# Mutating a helical minibinder against PhoB

This site on the phosphate regulon transcriptional regulatory protein PhoB posed a mixed chemical problem. Nonpolar side chains, which favor burial, lay beside acidic ones, which need water or a polar partner, and a binder had to accommodate both.

Target sequence: MTASETPPNLLLVDDEQSIIDYIGLGLKYEKFPYQSANDCAEAEKLLREQSFDLVVLDRMLPDGDGLELCQKIRERYQIPVLMLSALGEVEDRVEGLNSGADDYLAKPFQFAELLARVRALLRRPNIAPKPDPGKEVKSGQIRILPHQRRVYKEGEEVELTPKEFELLHFLVSQSGRVFSKDDLVSHLWGADFDGFTNTVEVHISALRQKLGDDKRRLIRTVRGVGYAWEG

Starting binder, 77 residues: MRERERERRRLRIKIRKARNSIFFNVQLPIELIERFEKDGGDLSEFIRALEKRLKEIRKNVRTLKELKRRLKELEEQ

This is the structural model for those sequences.
């Protein structure tokens, strides 16, 4: 995408026109083109008719649950979703992570906070180069054969699920670099995966178990920040 | 008993939505002032925008009062 000639196109989905007006005013001054929808049906129609680079999506819509629409958007269109939620709903944040939402923002919010989150989500596809799918990767006792989608530790094959393989391949290819949980989710889990609760943590745990990394020497947790390959 | 709890939850959600609407309608005039000062603009358009926001605030305050009354009645039963 050329940065100066093709501004990101946004979709705002919320049944409350005052919120649409508020967000829209700010986006207009920041020169972000956008469309708006007041319910799920209208949003789905727009998604079929136009291309969007990010969706701002309210949880509570008159004709359906915004979480279900979020999952559909992630699965079918693979574009980032920023969910808006009511303050104080713990279940909403947990369910949002399970639905594949890229980020959450509690109402009420200031426009500057929404804008910062929008810009962060639009930048994520460029946080690191994707690994070369044909290039063999070696790190210590680990060998990854991407063409065959096979991993060996000390010469013995380690069986990984497809997602475990992709996570390991990405981390090893960027050895030493720390990636946040959100970075890893955004980079690896588009709408086309069976993403679940605490998806990154579950996969990291599975990788540690399968690689015999009980002391966390191969995959390091950087507390409060994320994960890195150190092996 | 479960139906009454479900109704109280619905009312609480509507109360939060009304409060959020008031919040955003208050914030819009503040943003409009900053934009008007920065970019210049037609004073008449600015005043009309403020009048629209006030109208929405009044509507939502009335809605909020009625929703709170109904929630109180359900909690007392």
């Amino acid at each position: 995408m050329t940065a100066s000639e093709t501004p990101p196109n946004l979709l705002l989905v919320d049944d409350e026109q005052s919120i649409i007006d508020y967000i829209g005013l700010g986006l207009k001054y920041e020169k972000f083109p956008y469309q708006s929808a007041n319910d799920c049906a209208e949003a789905e129609k727009l998604l079929r008719e136009q291309s969007f680079d990010l969706v701002v999506l309210d949880r509570m819509l008159p004709d359906g649950d915004g979480l279900e629409l979020c999952q559909k958007i992630r699965e079918r269109y693979q574009i980032p979703v920023l969910m808006l939620s009511a303050l104080g709903e713990v279940e909403d944040r947990v369910e949002g992570l399970n639905s594949g939402a890229d980020d959450y923002l509690a109402k009420p919010f200031q426009f500057a906070e929404l804008l910062a989150r929008v810009r962060a989500l639009l930048r994520r596809p460029n946080i690191a180069p994707k690994p070369d799918p044909g290039k063999e990767v070696k790190s210590g006792q680990i060998r990854i054969l991407p063409h065959q989608r096979r991993v060996y530790k000390e010469g013995e094959e380690v069986e990984l699920t497809p997602k475990e393989f992709e996570l390991l391949h990405f981390l090893v290819s960027q050895s030493g670099r720390v990636f946040s949980k959100d970075d890893l989710v955004s980079h690896l889990w588009g709408a086309d995966f069976d993403g679940f609760t605490n998806t990154v943590e579950v996969h990291i745990s599975a990788l540690r178990q399968k690689l015999g990394d009980d002391k966390r020497r191969l995959i390091r947790t950087v507390r409060g920040v994320g994960y890195a390959w150190e092996g | 008993m479960r139906e009454r709890e479900r109704e109280r939850r619905r009312l609480r959600i509507k109360i939060r939505k009304a409060r959020n609407s008031i919040f955003f309608n208050v914030q819009l005039p503040i943003e409009l002032i900053e934009r008007f000062e920065k970019d210049g603009g037609d004073l008449s358009e600015f005043i009309r925008a403020l009048e629209k926001r006030l109208k929405e605030i009044r509507k939502n305050v009335r809605t909020l009062k009625e929703l709170k009354r109904r929630l109180k009645e359900l909690e007392e039963q």

The binder's first helix ran along the site. At one end, its I13, R16, K17 and N20 met target loops bearing D15, M60, A86, E89 and K107. Its middle faced target S18, I19, Y22, P108 and F109, and its far end reached target L25 and Y29.

All structures and binding effects described here came from a model that predicts structures, and none was tested at the bench. A script made each candidate by mutating the parent sequence, meaning the best binder up to that point.

1. F to R at position 23, with Q to H at position 27, was expected to hurt binding. In the parent sequence, F23 rested on target P108 and Q27 on target Y22. The model could not place the mutant reliably, so its contacts were unknown. Replacing a ring against proline with a charged group may have been costly, but the two mutations were not separated.

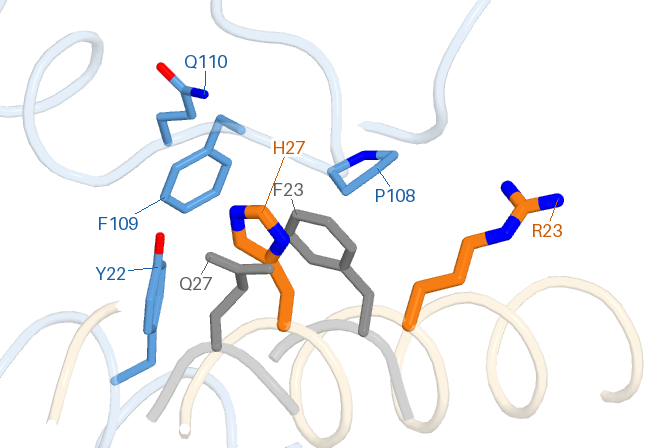
F to R at position 23 and Q to H at position 27, with old side chains gray, new ones orange, and target Y22, P108, F109 and Q110 blue. Only one of the repeated predictions is pictured each time, with dashes for its possible hydrogen bonds; some don't hold up in repeat predictions, and the text doesn't count them.

2. N to S at position 20 and L to V at position 28 weakened the modelled interaction. Binder N20 had lain against target K107, while L28 had touched target D21, Y22 and L25. Both replacements were shorter and may have fallen short of these partners, although no dependable complex emerged to check this.

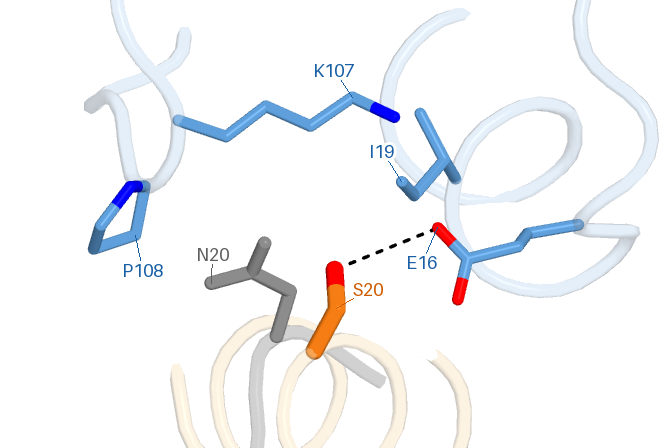
N to S at position 20, near target E16, I19, K107 and P108.

3. With R to S at position 16 and S to Y at position 21, the candidate was less likely to bind, by the model. Binder R16 had contacted target A86 and formed a salt bridge with E89, and binder S21 had hydrogen-bonded to target S18. The new arrangement was uncertain. Serine could not supply that salt bridge, and tyrosine may have crowded a position suited to small residues.

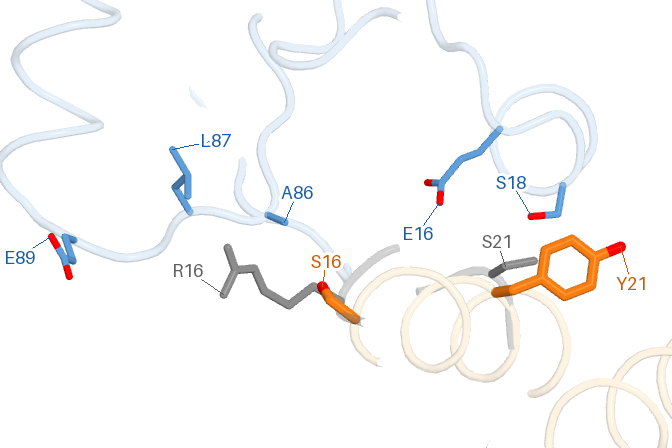
R to S at position 16 and S to Y at position 21, with target S18, A86 and E89.

4. K to Y at position 17, paired with E to D at position 31, was expected to hurt. Binder K17 had formed a salt bridge with target D15 and a hydrogen bond to the backbone of M60, whereas binder E31 only grazed target Y22 and L25. Losing the positive charge seemed the likelier cause, though the model offered no trustworthy placement.

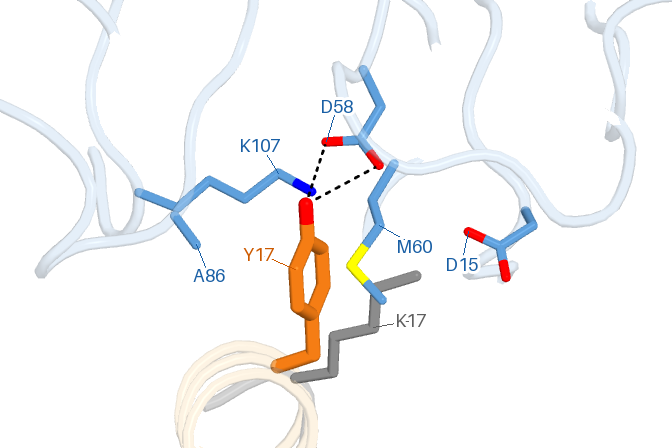
K to Y at position 17, among target D15, D58 and M60.

5. The modelled interaction got weaker after F to V at position 24 and D to E at position 39. Binder F24 had nestled among target I19, Y22, P108 and F109, while binder D39 hardly reached target Y29. The mutant's contacts were unresolved, but valine probably could not fill the space that the ring had occupied.

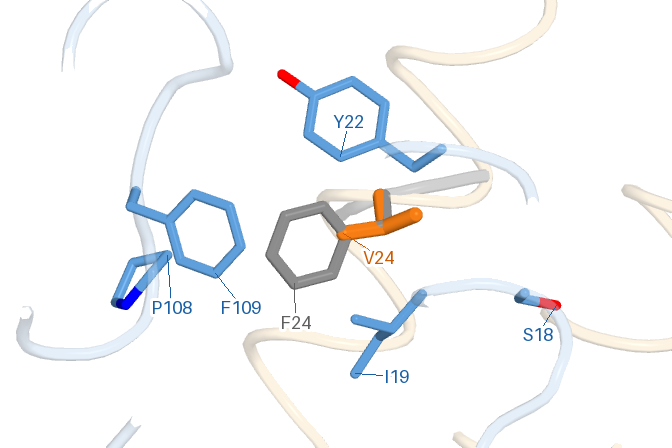
F to V at position 24, facing target I19, Y22, P108 and F109.

6. F to I at position 23 and L to V at position 28 left predicted binding about the same, and the parent sequence was kept. Isoleucine still touched target P108, while valine retained target Y22 but lost D21 and L25. Elsewhere, binder F24 gained contact with target S18 and binder E31 with target L25, but binder N25 lost its hydrogen bond to S18. Tolerance of valine here cast suspicion on the position 20 mutation in candidate 2.

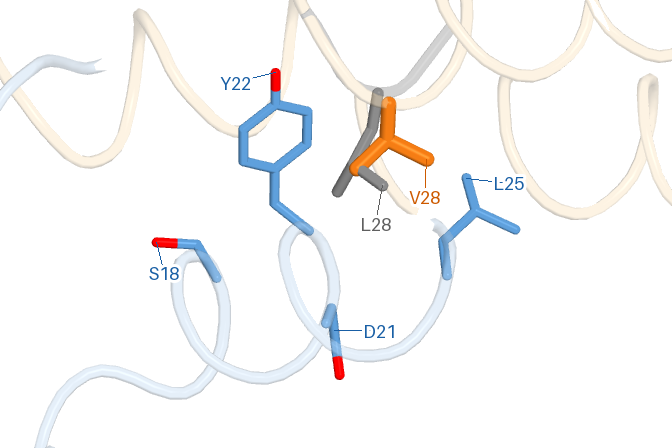
L to V at position 28, beside target D21, Y22 and L25.

7. I to V at position 13 and F to M at position 23 made binding less likely, by the model. The original residues had leaned on target M60 and P108, respectively. Both replacements stayed nonpolar, suggesting that shape mattered too, but without a reliable complex the contacts could not explain the loss.

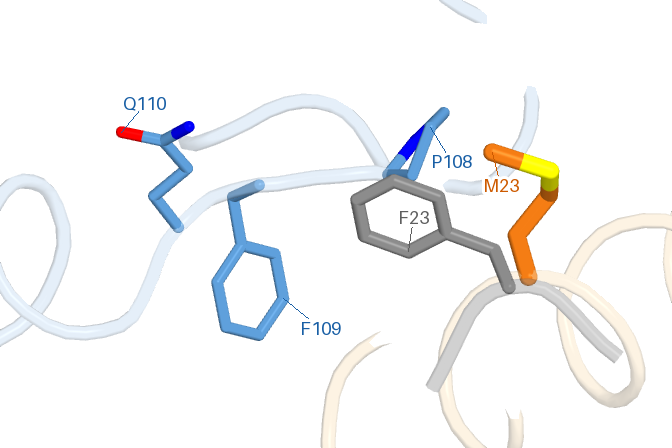
F to M at position 23, near target P108, F109 and Q110.

8. K to P at position 17 and F to Y at position 24 were expected to hurt. The binder's placement became uncertain. Proline removed the charge that had paired with target D15, and it tends to disrupt helices. Tyrosine added a hydroxyl that may have been hard to bury near target I19 and F109. Either could have been responsible.

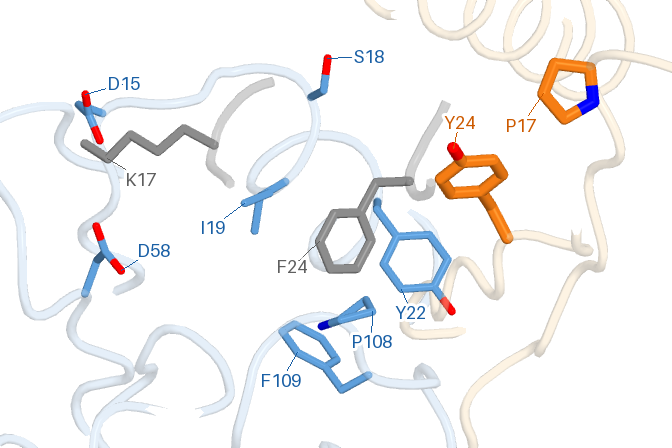
K to P at position 17 and F to Y at position 24, overlaid on the parent's pose, with target D15, I19, Y22 and F109.

9. Combining K to V at position 17 with F to T at position 24 weakened the modelled interaction. No convincing complex was found. Valine could not replace the salt bridge to target D15, and small, polar threonine was probably a poor match for the nonpolar cluster around target I19. Both residues also branch near the backbone, which helices tend to disfavor.

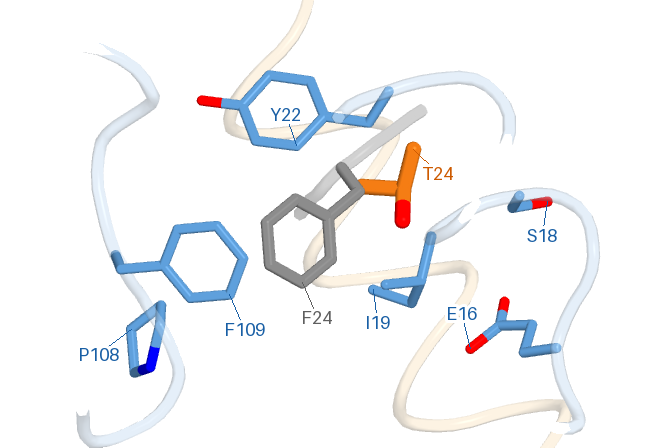
F to T at position 24, with target I19, Y22, P108 and F109.

10. After R to Y at position 16 and L to D at position 32, the model judged binding less likely. Binder R16 had paired with target E89, and binder L32 had rested against target L25. The new contacts could not be established, but the mutations plausibly removed a useful charge at one end and put an unwelcome one beside leucine at the other.

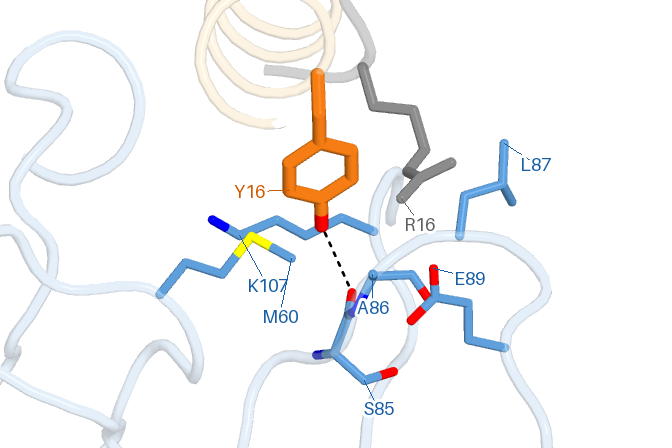
R to Y at position 16, near target M60, A86 and E89.

11. F to L at position 24 and R to F at position 35 were expected to hurt binding. Binder R35 had lain along target Y29, and binder F24 had bridged the target's helix and its P108 loop. The mutant had no well-defined placement. Leucine may have lacked the breadth of an aromatic ring, although the second mutation could also have caused the loss.

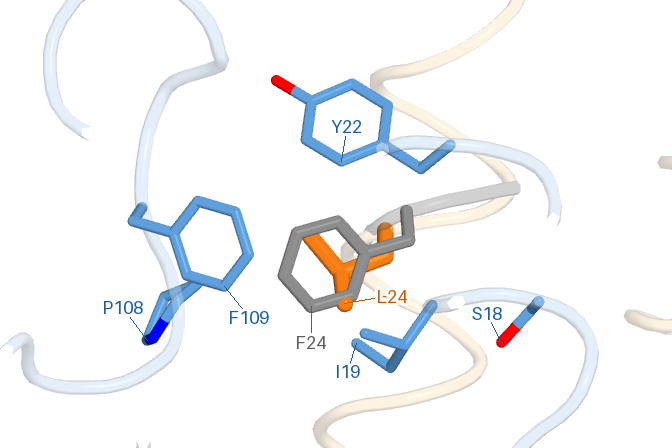
F to L at position 24, among target I19, Y22, P108 and F109.

12. N to K at position 25 and L to Y at position 32 left the modelled interaction essentially unchanged. Lysine touched target S18 without asparagine's hydrogen bond. Tyrosine reached beyond target L25 to Y22, G26, Y29 and F111, and hydrogen-bonded to the backbones of Y22 and G26. Binder E31 also settled against target Y22. The added contacts brought no net predicted benefit, so the starting design remained the parent sequence.

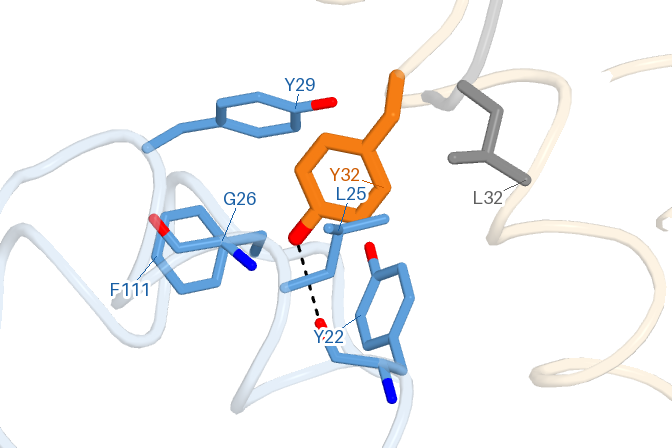
L to Y at position 32, with target Y22, L25, G26, Y29 and F111.

13. L to T at position 28, alone, was expected to help, and it was carried forward. Leucine had pressed against target D21, Y22 and L25, whereas threonine only brushed the last two. The gain belonged to this mutation, but the contacts did not explain it.

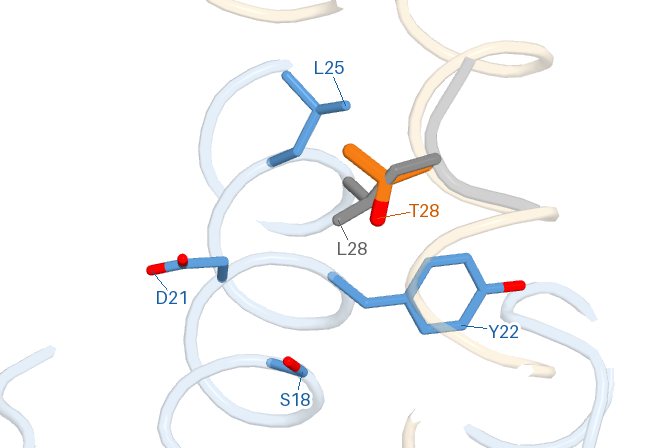
L to T at position 28, beside target D21, Y22 and L25.

14. With F to W at position 23 and T to M at position 28, the modelled interaction got stronger, and both entered the parent sequence. Binder F23 had by now touched target P108 and F109, while tryptophan contacted P108. Methionine restored contact with target D21, Y22 and L25. A broader ring over proline, or a flexible chain fitting the target helix, could have accounted for the gain.

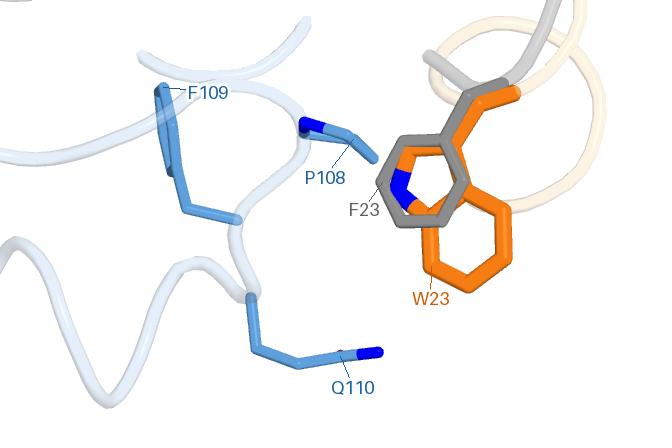
F to W at position 23, near target P108, F109 and Q110.

15. K to R at position 17 and M to T at position 28 made binding less likely, by the model, and the candidate was dropped. Arginine kept lysine's salt bridge to target D15 and added one to E16. Threonine again lost target D21 and scarcely reached Y22 and L25. The lost packing may have outweighed the new charge pair. Since threonine had earlier outperformed leucine, however, size alone could not explain this position.

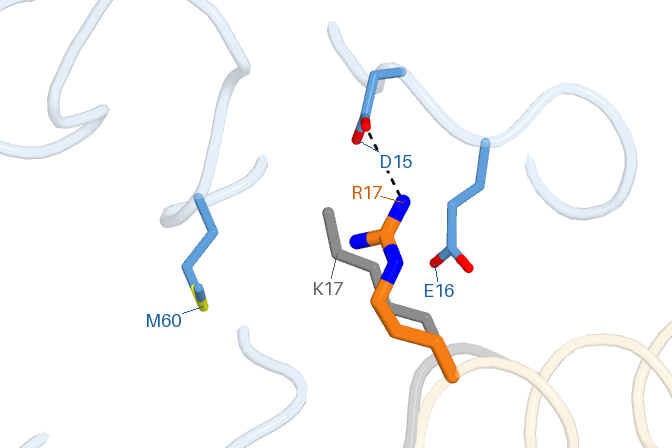
K to R at position 17, with target D15, E16 and M60.

16. I to R at position 13 and E to M at position 31 strengthened the modelled interaction, and both were kept. Arginine lay against target M60, which isoleucine by then only skimmed. Where glutamate had touched target L25, methionine covered Y22, L25, Y29 and F111. Replacing a charge over this nonpolar patch plausibly helped, though neither mutation was tested alone. The gain came despite binder R35 approaching the similarly charged target K31.

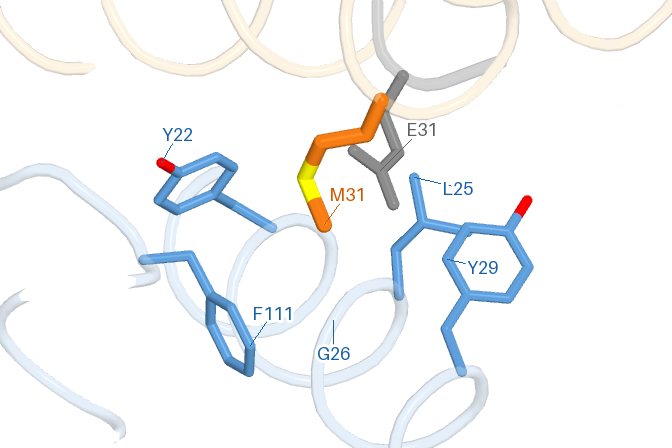
E to M at position 31, facing target Y22, L25, Y29 and F111.

17. S to G at position 21 and M to K at position 28 were expected to hurt severely, and neither was kept. Glycine gave up serine's hydrogen bond to target S18. Lysine retained methionine's neighbors and formed a salt bridge with target D21, but binder R53 lost its own bridge to that residue. Binder N25 also lost its bond to target S18, while binder R35 moved clear of target K31. Lysine may merely have displaced an existing charge partner, and glycine may have loosened the helix.

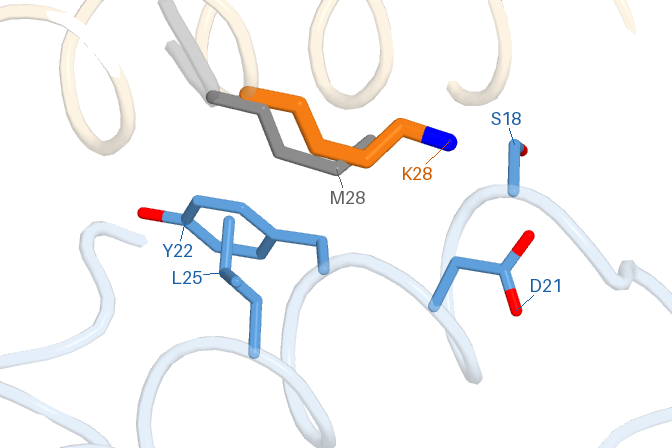
M to K at position 28, near target S18, D21, Y22 and L25.

18. K to R at position 17 and S to A at position 21 made binding more likely, by the model, and both were retained. Arginine formed salt bridges with target D15 and E16, where lysine had bridged only D15. Alanine lost the hydrogen bond to target S18, and binder M31 lost contact with target F111. The extra charge pair and alanine's preference for helices may have outweighed those losses. The result also suggested that arginine had not been the problem in candidate 15.

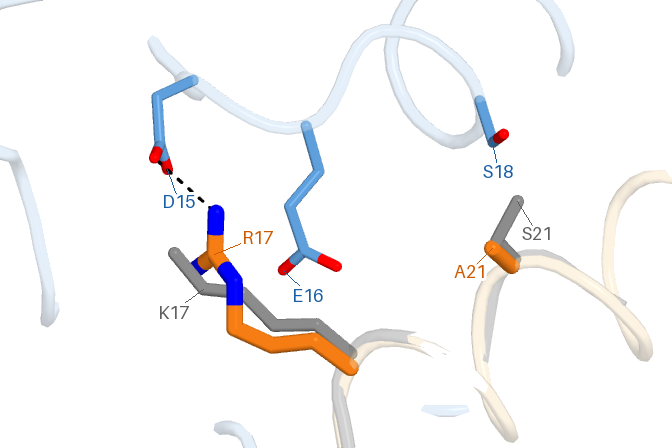
K to R at position 17 and S to A at position 21, with target D15, E16 and S18.

Candidate 18 was the best overall. By the model, it was far more likely to bind than the starting design, and its interface was predicted with confidence. It differed from the start by carrying R13, R17, A21, W23, M28 and M31.

Final sequence: MRERERERRRLRRKIRRARNAIWFNVQMPIMLIERFEKDGGDLSEFIRALEKRLKEIRKNVRTLKELKRRLKELEEQ

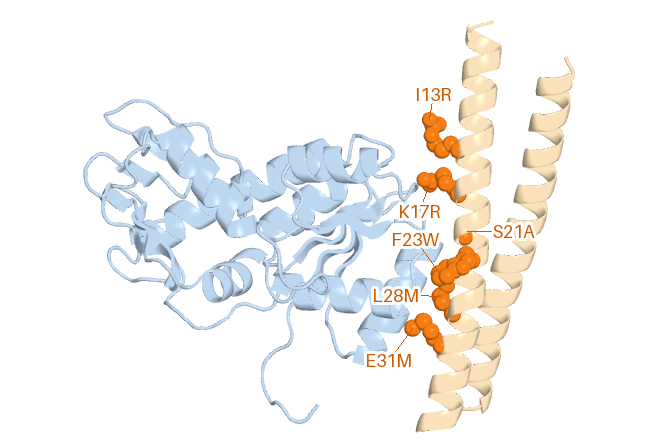
The final complex, with the target pale blue, the binder pale orange and side chains changed from the start as orange spheres.

The predictions favored a helix with an aromatic center and an adjoining nonpolar stripe. Binder F24 sat among target I19, Y22, P108 and F109, and binder W23 finally covered target P108, F109 and Q110. Binder M28, M31 and L32 surrounded target L25, supported by Q27 on target Y22 and R35 on target Y29. Around this core, the model preferred complementary polar groups: binder R17 for target D15 and E16, N25 for target S18, and the second helix's R53 for target D21. A small, helix-friendly residue suited binder position 21.

The predictions disfavored candidates that replaced binder F24, removed the positive charge at position 16 or 17, put glycine or tyrosine at 21, or introduced charge at 23, 28 or 32. All these warnings came from paired mutations, so each remained an inference. Added contacts alone did not ensure a predicted gain; the favored design matched charges at the edges while keeping the nonpolar center covered.